Engineer: How does an antibody hold a surface that mixes charged side chains, aromatic rings and exposed backbone, when every polar group it buries has to give up water? That is the problem on ElaA, a protein from Pseudomonadota.

The target sequence is: MTDWICKPHTGLTVPELYALLRLRAQVFVVEQQCCYQDLDGQDLQGATRHLLGWRDGQLAAYCRILDPAIRDGEVAIGRVITAPSARGQGLGHALIQQAMAQARLHWPGTPIYLSAQAHLRHYYGQHGFVAVTGEYLEDDIPHIGMRLDESA

The starting antibody Fv is: VH: EVQLVQSGAEVKKPGASVKVSCKASGYTFTDYSMHWVRQAPGQGLEWIGGIYISYDKPKYRQKFQGRVTMTADTSTSTVYMELSSLRSEDTAVYYCARLNSDPSSSLSLSVFDVWGQGTLVTVSS VL: DVQVTQSPSSLSASVGDRVTITCRSSQSSPIDNDPNPVSWYLHKPGKAPQLLIYETSDRASGVPDRFSGSGSGTDFTLTISSLQPEDFATYYCMQLLYSDYTFGQGTKVEIK

Backbone model:
Amino acid sequence: MTDWICKPHTGLTVPELYALLRLRAQVFVVEQQCCYQDLDGQDLQGATRHLLGWRDGQLAAYCRILDPAIRDGEVAIGRVITAPSARGQGLGHALIQQAMAQARLHWPGTPIYLSAQAHLRHYYGQHGFVAVTGEYLEDDIPHIGMRLDESA
Amino acid sequence: EVQLVQSGAEVKKPGASVKVSCKASGYTFTDYSMHWVRQAPGQGLEWIGGIYISYDKPKYRQKFQGRVTMTADTSTSTVYMELSSLRSEDTAVYYCARLNSDPSSSLSLSVFDVWGQGTLVTVSS
Amino acid sequence: DVQVTQSPSSLSASVGDRVTITCRSSQSSPIDNDPNPVSWYLHKPGKAPQLLIYETSDRASGVPDRFSGSGSGTDFTLTISSLQPEDFATYYCMQLLYSDYTFGQGTKVEIK
């Protein structure tokens, strides 16, 4: 069972902030060996929210939901992570569904955007995201800009 | 019609450099990345790297980092790949290939949908 | 490094035979271990490679119905239901794994 908590950055406790940043470092820097500045200065800006999925007292899933004022009028979902021990159980799909629900709740009618690593295009496509850019490099990793298709 | 036309065959000595060109036509050159894939005799296909043209940013496979340079000339719609410090094992046919990144296309992203005819590079002493 | 391994490396077959080629990736999706899609290419001597299958199972435009792809996780297959004379070629699977476009080593399909 996963306990989902979505907080504005101003509502995070220090232990919660530390836990999410530790998980980001574990996955992006250590596991994926992506040599980029993961702490990009946006985590504590505007009305940015952090979505945390807890299992048995451990942070098992995380993503960041950027305030559209930071991202040129679109709600940007990013830093999508499942802890290695929690993979293969559908938790990442649940995380994306929770993130979309939170984006709609807090910014109704605002487009939802995601700069996806290109190799994950199909993964996000299962949730209704469609590519809206060609492939580009972000931090030396191919990315595709994707937007949630609300026209169904 | 979309076409990729490559420069002709090259014969080089070990230690030299080679520069292969790939001229694109029939589409908006800067909307796509251009990649290079080679096949040595008796071997499979091997991705070398690609260039994201509108950003003038290459990405190289680690094995080639330091020996390969990819550039693009938007005025001529031409991509170049230069491979330096050539060895006999660099003898191969070198293909340029366009990455399909048009989101409205039936072909998915992250695939090579249009290929050049290939350029044989022979490295011999 | 993440690798993509094909089997067999070669096979001999007759026109009309059913042919199955397998492709195994050393890595699945890092989020939920969901399948990463593969693409399949055909390559004949003296010609450029040609895209056959993308997104694991979708045929590229103009590709005959006898070609089909399937797979999940790290295991993928290309099936030719009834081999035709023009199908004698070398077949490659390819996967984008993080930032690297990784080809399998190829499977040569030869006439018996």
């Amino acid at each position: 069972m996963t306990d989902w908590i979505c907080k504005p950055h101003t509502g995070l406790t220090v232990p919660e902030l530390y836990a999410l940043l530790r998980l980001r470092a574990q996955v992006f820097v250590v596991e994926q060996q992506c040599c980029y500045q993961d702490l990009d200065g946006q985590d504590l800006q505007g009305a940015t929210r952090h979505l945390l999925g807890w299992r048995d007292g451990q942070l098992a899933a995380y993503c960041r939901i950027l305030d559209p004022a930071i991202r040129d009028g679109e709600v940007a979902i990013g830093r999508v992570i499942t802890a290695p021990s929690a993979r293969g159980q559908g938790l990442g799909h649940a995380l994306i569904q929770q993130a979309m629900a939170q984006a709609r709740l807090h910014w109704p009618g605002t487009p939802i955007y995601l700069s996806a690593q290109a190799h994950l295009r199909h993964y996000y496509g299962q949730h209704g995201f469609v590519a809206v850019t060609g492939e580009y490099l972000e931090d030396d990793i191919p990315h595709i800009g994707m937007r949630l298709d609300e026209s169904a | 019609e979309v076409q990729l036309v490559q420069s002709g065959a090259e014969v080089k000595k070990p230690g030299a450099s080679v520069k292969v060109s790939c001229k694109a036509s029939g589409y908006t050159f800067t909307d796509y990345s251009m990649h290079w894939v080679r096949q040595a005799p008796g071997q499979g296909l091997e991705w070398i790297g690609g260039i994201y043209i509108s950003y003038d940013k290459p990405k190289y496979r680690q094995k080639f980092q330091g020996r390969v340079t990819m550039t693009a000339d938007t005025s001529t719609s031409t991509v170049y790949m230069e491979l330096s410090s050539l060895r006999s094992e660099d003898t191969a046919v070198y293909y340029c290939a366009r990455l399909n990144s048009d989101p409205s296309s039936s072909l998915s992203l992250s695939v090579f949908d249009v290929w050049g005819q290939g350029t044989l590079v022979t490295v011999s002493s | 490094d993440v690798q993509v391994t094909q089997s067999p490396s070669s096979l001999s077959a007759s026109v009309g035979d059913r042919v199955t080629i397998t492709c195994r990736s050393s890595q699945s999706s890092p989020i939920d271990n969901d399948p990463n899609p593969v693409s399949w290419y055909l390559h004949k001597p003296g010609k450029a490679p040609q895209l056959l299958i993308y997104e694991t199972s979708d045929r590229a435009s103009g590709v005959p119905d006898r070609f089909s792809g399937s797979g999940s996780g790290t295991d993928f297959t290309l099936t030719i239901s009834s081999l035709q004379p023009e199908d004698f070629a070398t077949y490659y699977c390819m996967q984008l794994l993080y930032s690297d476009y990784t080809f399998g080593q190829g499977t040569k399909v030869e006439i018996k």

Analyst: Every structure and change in binding here is a prediction, not a measurement. Binder residues are marked HC for heavy chain or LC for light chain, numbered sequentially along each. Every trial is compared with the template, the best design so far.

Engineer: What does LC D32T do in CDR-L1?

Analyst: It underperforms by a wide margin in silico. The aspartate hydrogen-bonds to target Y123 and the backbone of target G92 and H93, near the start of a helix, where negative charge is often welcome. The variant has no reliable modelled pose, so blaming the loss of those bonds is an inference.

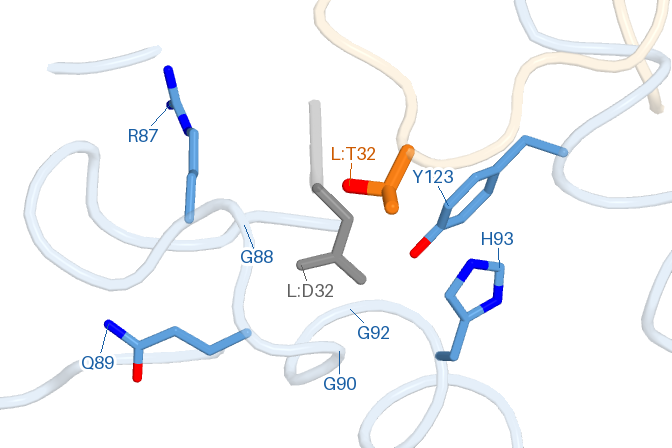
LC D32T is overlaid on the template's pose, with the old side chain gray, the new one orange, and target residues including G92, H93 and Y123 blue. The close-ups each come from a single predicted structure, whose polar contacts are dashed; the text counts only contacts that most of the models share.

Engineer: And HC Y52N, in CDR-H2?

Analyst: That also underperforms heavily in silico. The tyrosine hydrogen-bonds to target E135 and lies against target E135, Y136 and L137. Asparagine is probably too small to cover that strand, though this variant cannot be placed with confidence either.

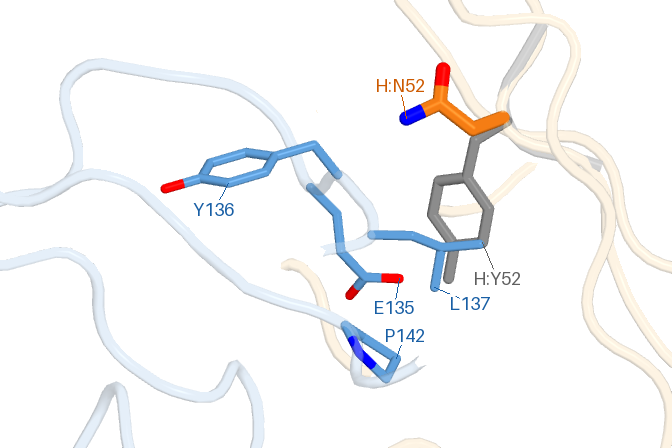
HC Y52N is overlaid on the template's pose beside target E135, Y136 and L137.

Engineer: What about LC S29N in CDR-L1 with LC L97H in CDR-L3?

Analyst: The pair outperforms the template in silico, and both are kept. Asparagine rests against target L120, which serine only grazes, while histidine brushes target H119 where leucine has no lasting contact. Nearby, LC N36 gains a hydrogen bond to target H119. A closer fit may explain the gain, but neither replacement can be credited alone.

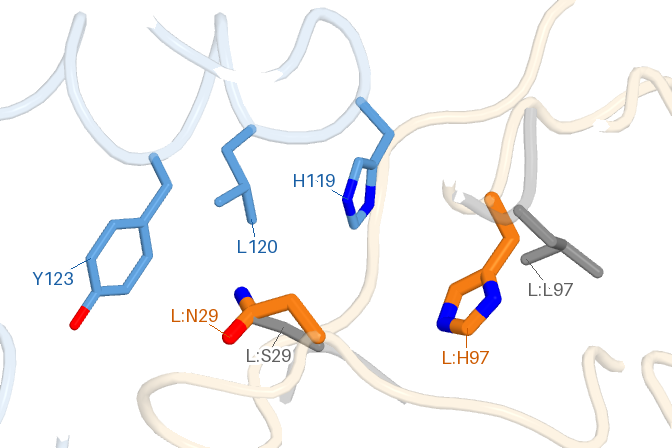
LC S29N and LC L97H are shown with target H119, L120 and Y123.

Engineer: How does HC L107E in CDR-H3 fare with LC D32G?

Analyst: It underperforms in silico. The glutamate makes only glancing contact with target R121. Glycine gives up the aspartate's hydrogen bonds to target Y123 and the backbone from target G90 to H93. That loss seems the likelier cause, although the trial does not separate the two.

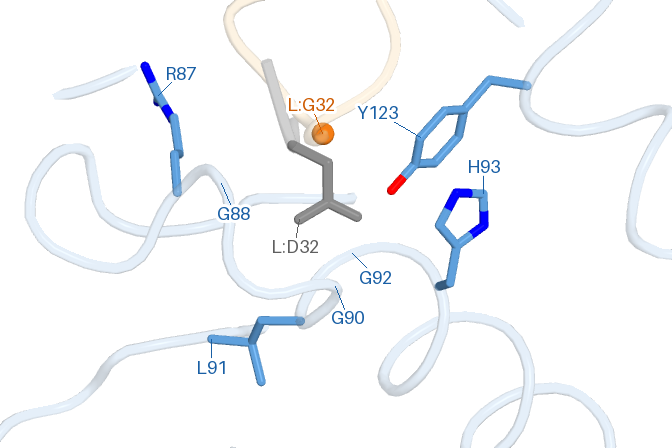
LC D32G is shown with target G90, L91, G92, H93 and Y123.

Engineer: Suppose HC S106D in CDR-H3 comes with LC H97Y.

Analyst: The result is level in silico, so the template stays. Tyrosine lies more fully against target H119 than histidine does, without evident benefit. Neither serine nor aspartate at HC 106 holds a contact with the target.

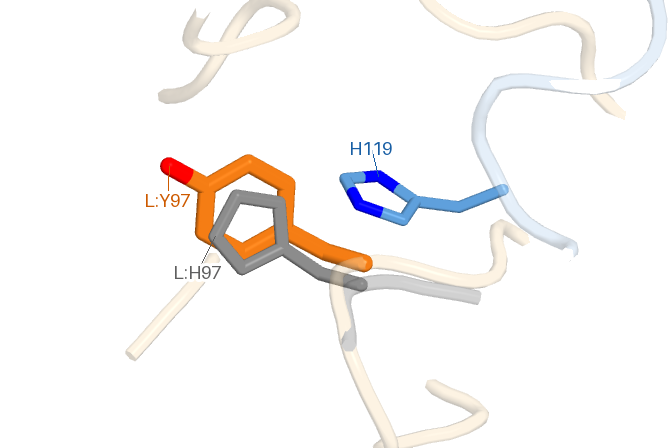
LC H97Y is shown beside target H119.

Engineer: What follows from HC L99S in CDR-H3 plus LC V38A in CDR-L1?

Analyst: In silico, they underperform. The leucine sits against target E135, which serine scarcely reaches, and HC Y52 loses its hold on that glutamate too. LC 38 has no stable target contact either way, though alanine could affect the loop from within.

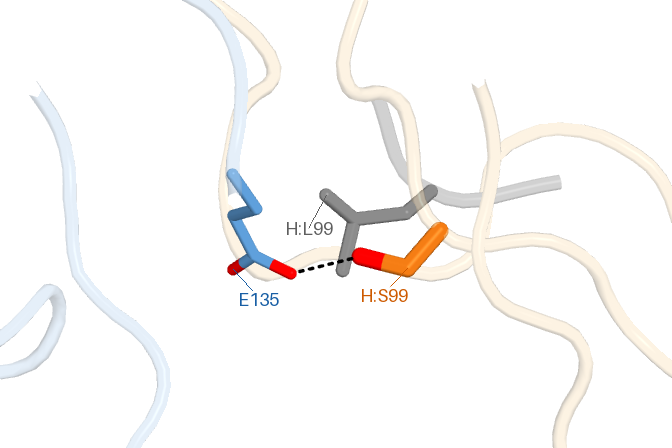
HC L99S is shown beside target E135.

Engineer: And HC S101N in CDR-H3 with LC Y98F in CDR-L3?

Analyst: This combination outperforms in silico and becomes the template. Where serine only skims the target, asparagine meets target G134 and hydrogen-bonds to the backbone of target E135. Phenylalanine loses the hydroxyl's bond to target Q32 but keeps the ring against target Q32, Q117 and H119. The new backbone bond is a plausible cause, though not isolated here.

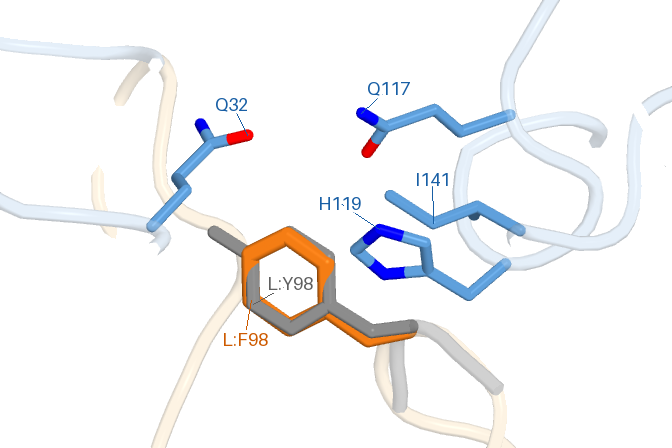
LC Y98F is shown with target Q32, Q117, H119 and I141.

Engineer: What happens with HC Y55Q, in CDR-H2?

Analyst: Glutamine outperforms tyrosine in silico and is carried forward. It keeps the contact with target Y136, extends to target L137 and hydrogen-bonds to that residue's backbone. A flexible amide seems suited to this strand because it can pair with exposed main chain.

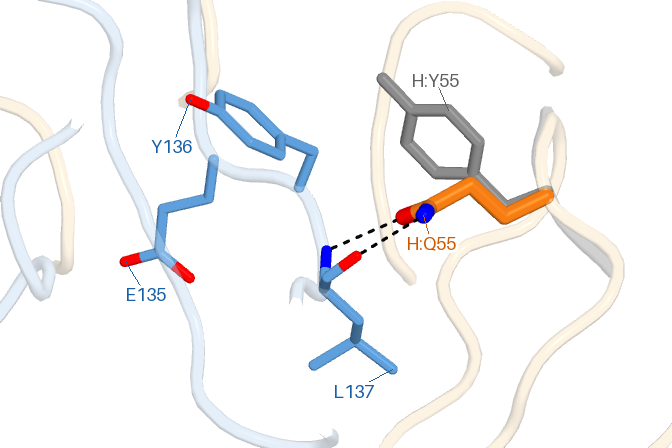
HC Y55Q is shown with target E135, Y136 and L137.

Engineer: What if LC F98Y puts that tyrosine back?

Analyst: It ties in silico, and phenylalanine stays. The hydrogen bond to target Q32 returns, and the residue's backbone bonds to target H119, perhaps only repaying the cost of shedding water. The tie suggests that HC S101N supplies the gain in the earlier pair.

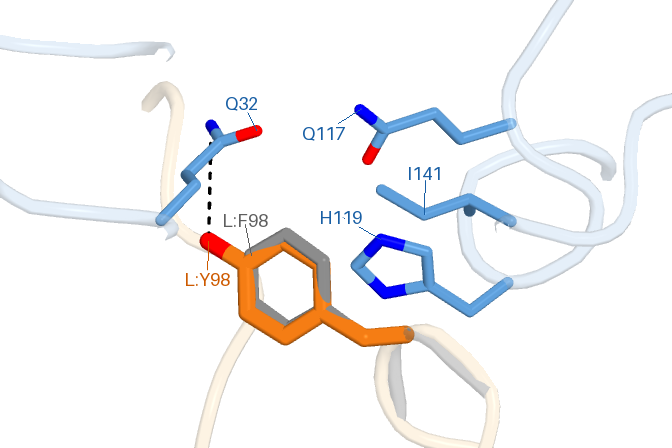
LC F98Y is shown with target Q32, Q117 and H119.

Engineer: How about LC D34H, in CDR-L1?

Analyst: That replacement underperforms in silico. Histidine still leans on target Y123 but lacks the aspartate's hydrogen bond to target H93, and neighbouring LC D32 and LC N33 lose some packing. A compact carboxylate appears the better partner for the target histidine.

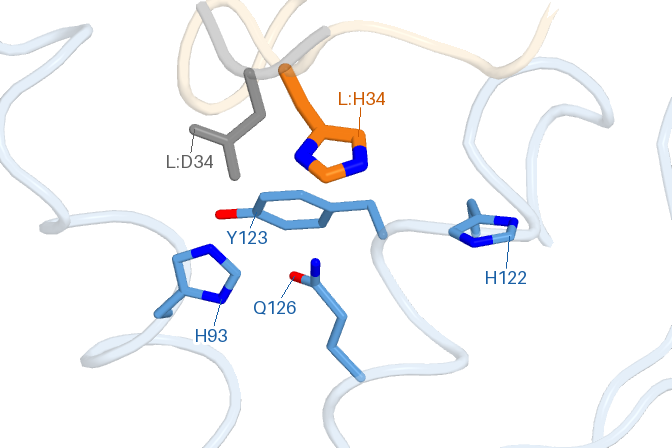
LC D34H is shown with target H93, H122, Y123 and Q126.

Engineer: Where does HC Q55F land, together with HC S108E in CDR-H3?

Analyst: The variant underperforms in silico. Glutamate turns a faint contact with target R121 into a salt bridge, and HC K57 forms one with target D140. Phenylalanine, however, keeps only target Y136 and loses target L137, backbone bond included. That fits the preference for glutamine over tyrosine, though the glutamate's own effect is unknown.

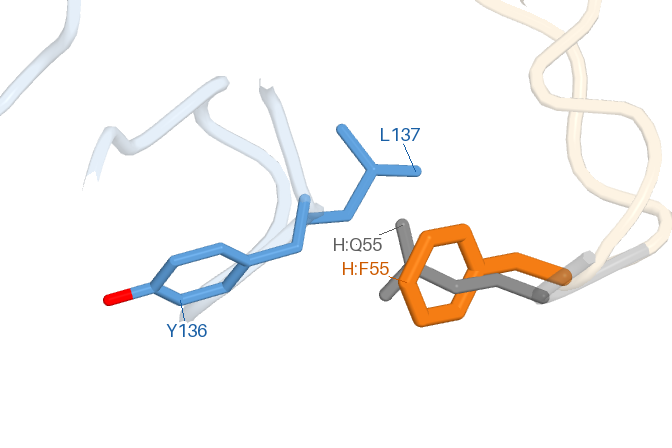
HC Q55F is shown with target Y136 and L137.

Engineer: What does HC L99G do by itself?

Analyst: Glycine underperforms leucine in silico. Its contact with target E135 disappears, as do the hydrogen bonds from HC Y52 to target E135 and from HC K59 to the backbone of target D140. Taken with the serine trial, this suggests that leucine's bulk helps position its neighbours.

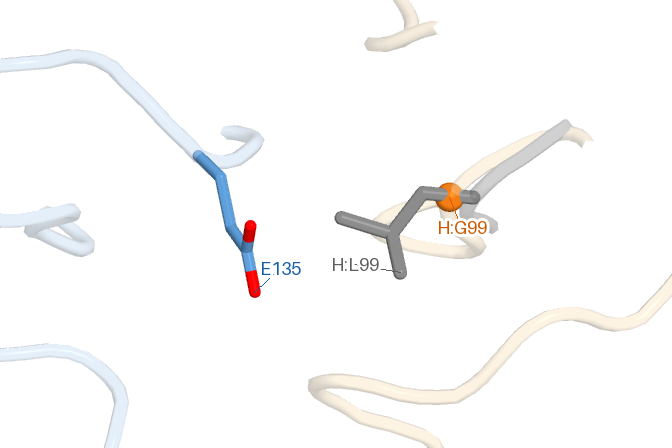
HC L99G is shown beside target E135.

Engineer: And HC S110N in CDR-H3 combined with LC D32T?

Analyst: Together they underperform in silico. Asparagine keeps serine's hydrogen bond to target E135 and adds one to target R121. Threonine touches target Y123 but makes none of the aspartate's hydrogen bonds. Given how LC D32T fares alone, it is probably responsible.

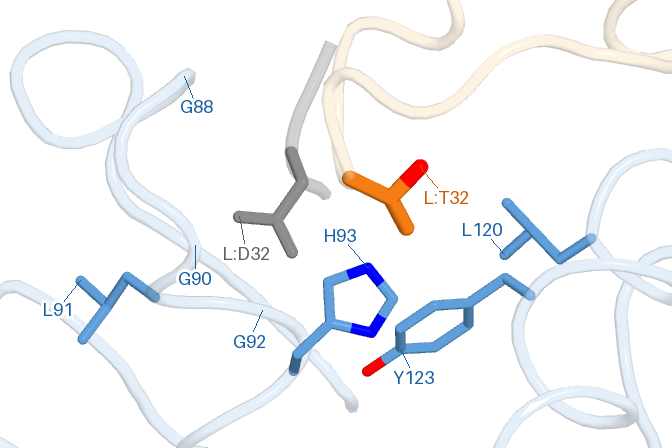
LC D32T is shown with target G88, L91, G92, H93 and Y123.

Engineer: What about LC P30Y and LC N36P, both in CDR-L1?

Analyst: They match the template in silico and are not adopted. Tyrosine preserves the backbone bond to target R87 and the contact with target H119, and also reaches target Q32. LC 36 grazes target H119 before and after. Meanwhile LC D32 loses its bond to the backbone of target L91, so gains and losses may cancel.

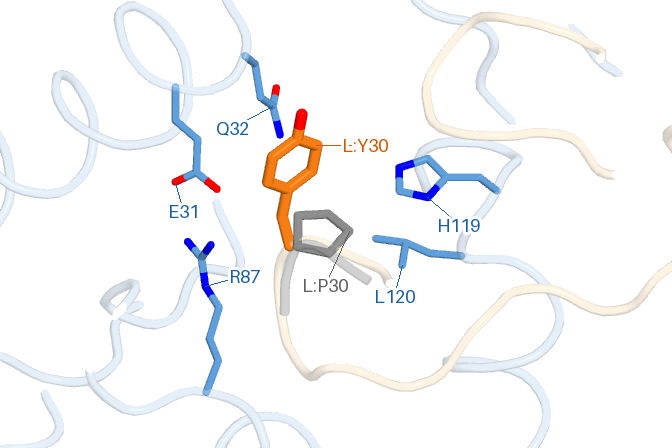
LC P30Y is shown with target Q32, R87 and H119.

Engineer: Which design ranks highest overall?

Analyst: The one carrying HC Y55Q, HC S101N, LC S29N, LC L97H and LC Y98F. It far outperforms the start in silico, with a confidently predicted interface.

Its sequence is: VH: EVQLVQSGAEVKKPGASVKVSCKASGYTFTDYSMHWVRQAPGQGLEWIGGIYISQDKPKYRQKFQGRVTMTADTSTSTVYMELSSLRSEDTAVYYCARLNNDPSSSLSLSVFDVWGQGTLVTVSS VL: DVQVTQSPSSLSASVGDRVTITCRSSQSNPIDNDPNPVSWYLHKPGKAPQLLIYETSDRASGVPDRFSGSGSGTDFTLTISSLQPEDFATYYCMQLHFSDYTFGQGTKVEIK

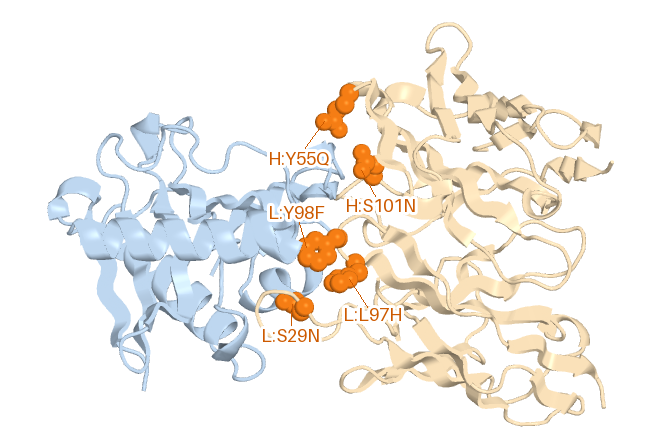
The whole final complex shows the target in pale blue, the binder in pale orange, and side chains that differ from the start as orange spheres.

Engineer: So what does this target want from a binder?

Analyst: The predictions favor side chains that pair with its exposed backbone. In CDR-L1, that means aspartate at LC 32 against the start of the target helix at L91 to H93, supported by aspartate at LC 34 bonding to target H93. Along target G134 to L137, it means glutamine at HC 55 and probably asparagine at HC 101.

They also favor bulk around target E135, from tyrosine at HC 52 and leucine at HC 99. Either phenylalanine or tyrosine serves at LC 98, while LC N29 and LC H97 are supported only as a pair. Avoid removing those aspartates, shrinking HC 52 or HC 99, or putting an aromatic ring at HC 55, and do not expect a new bond to target R121 to make up for lost backbone pairing.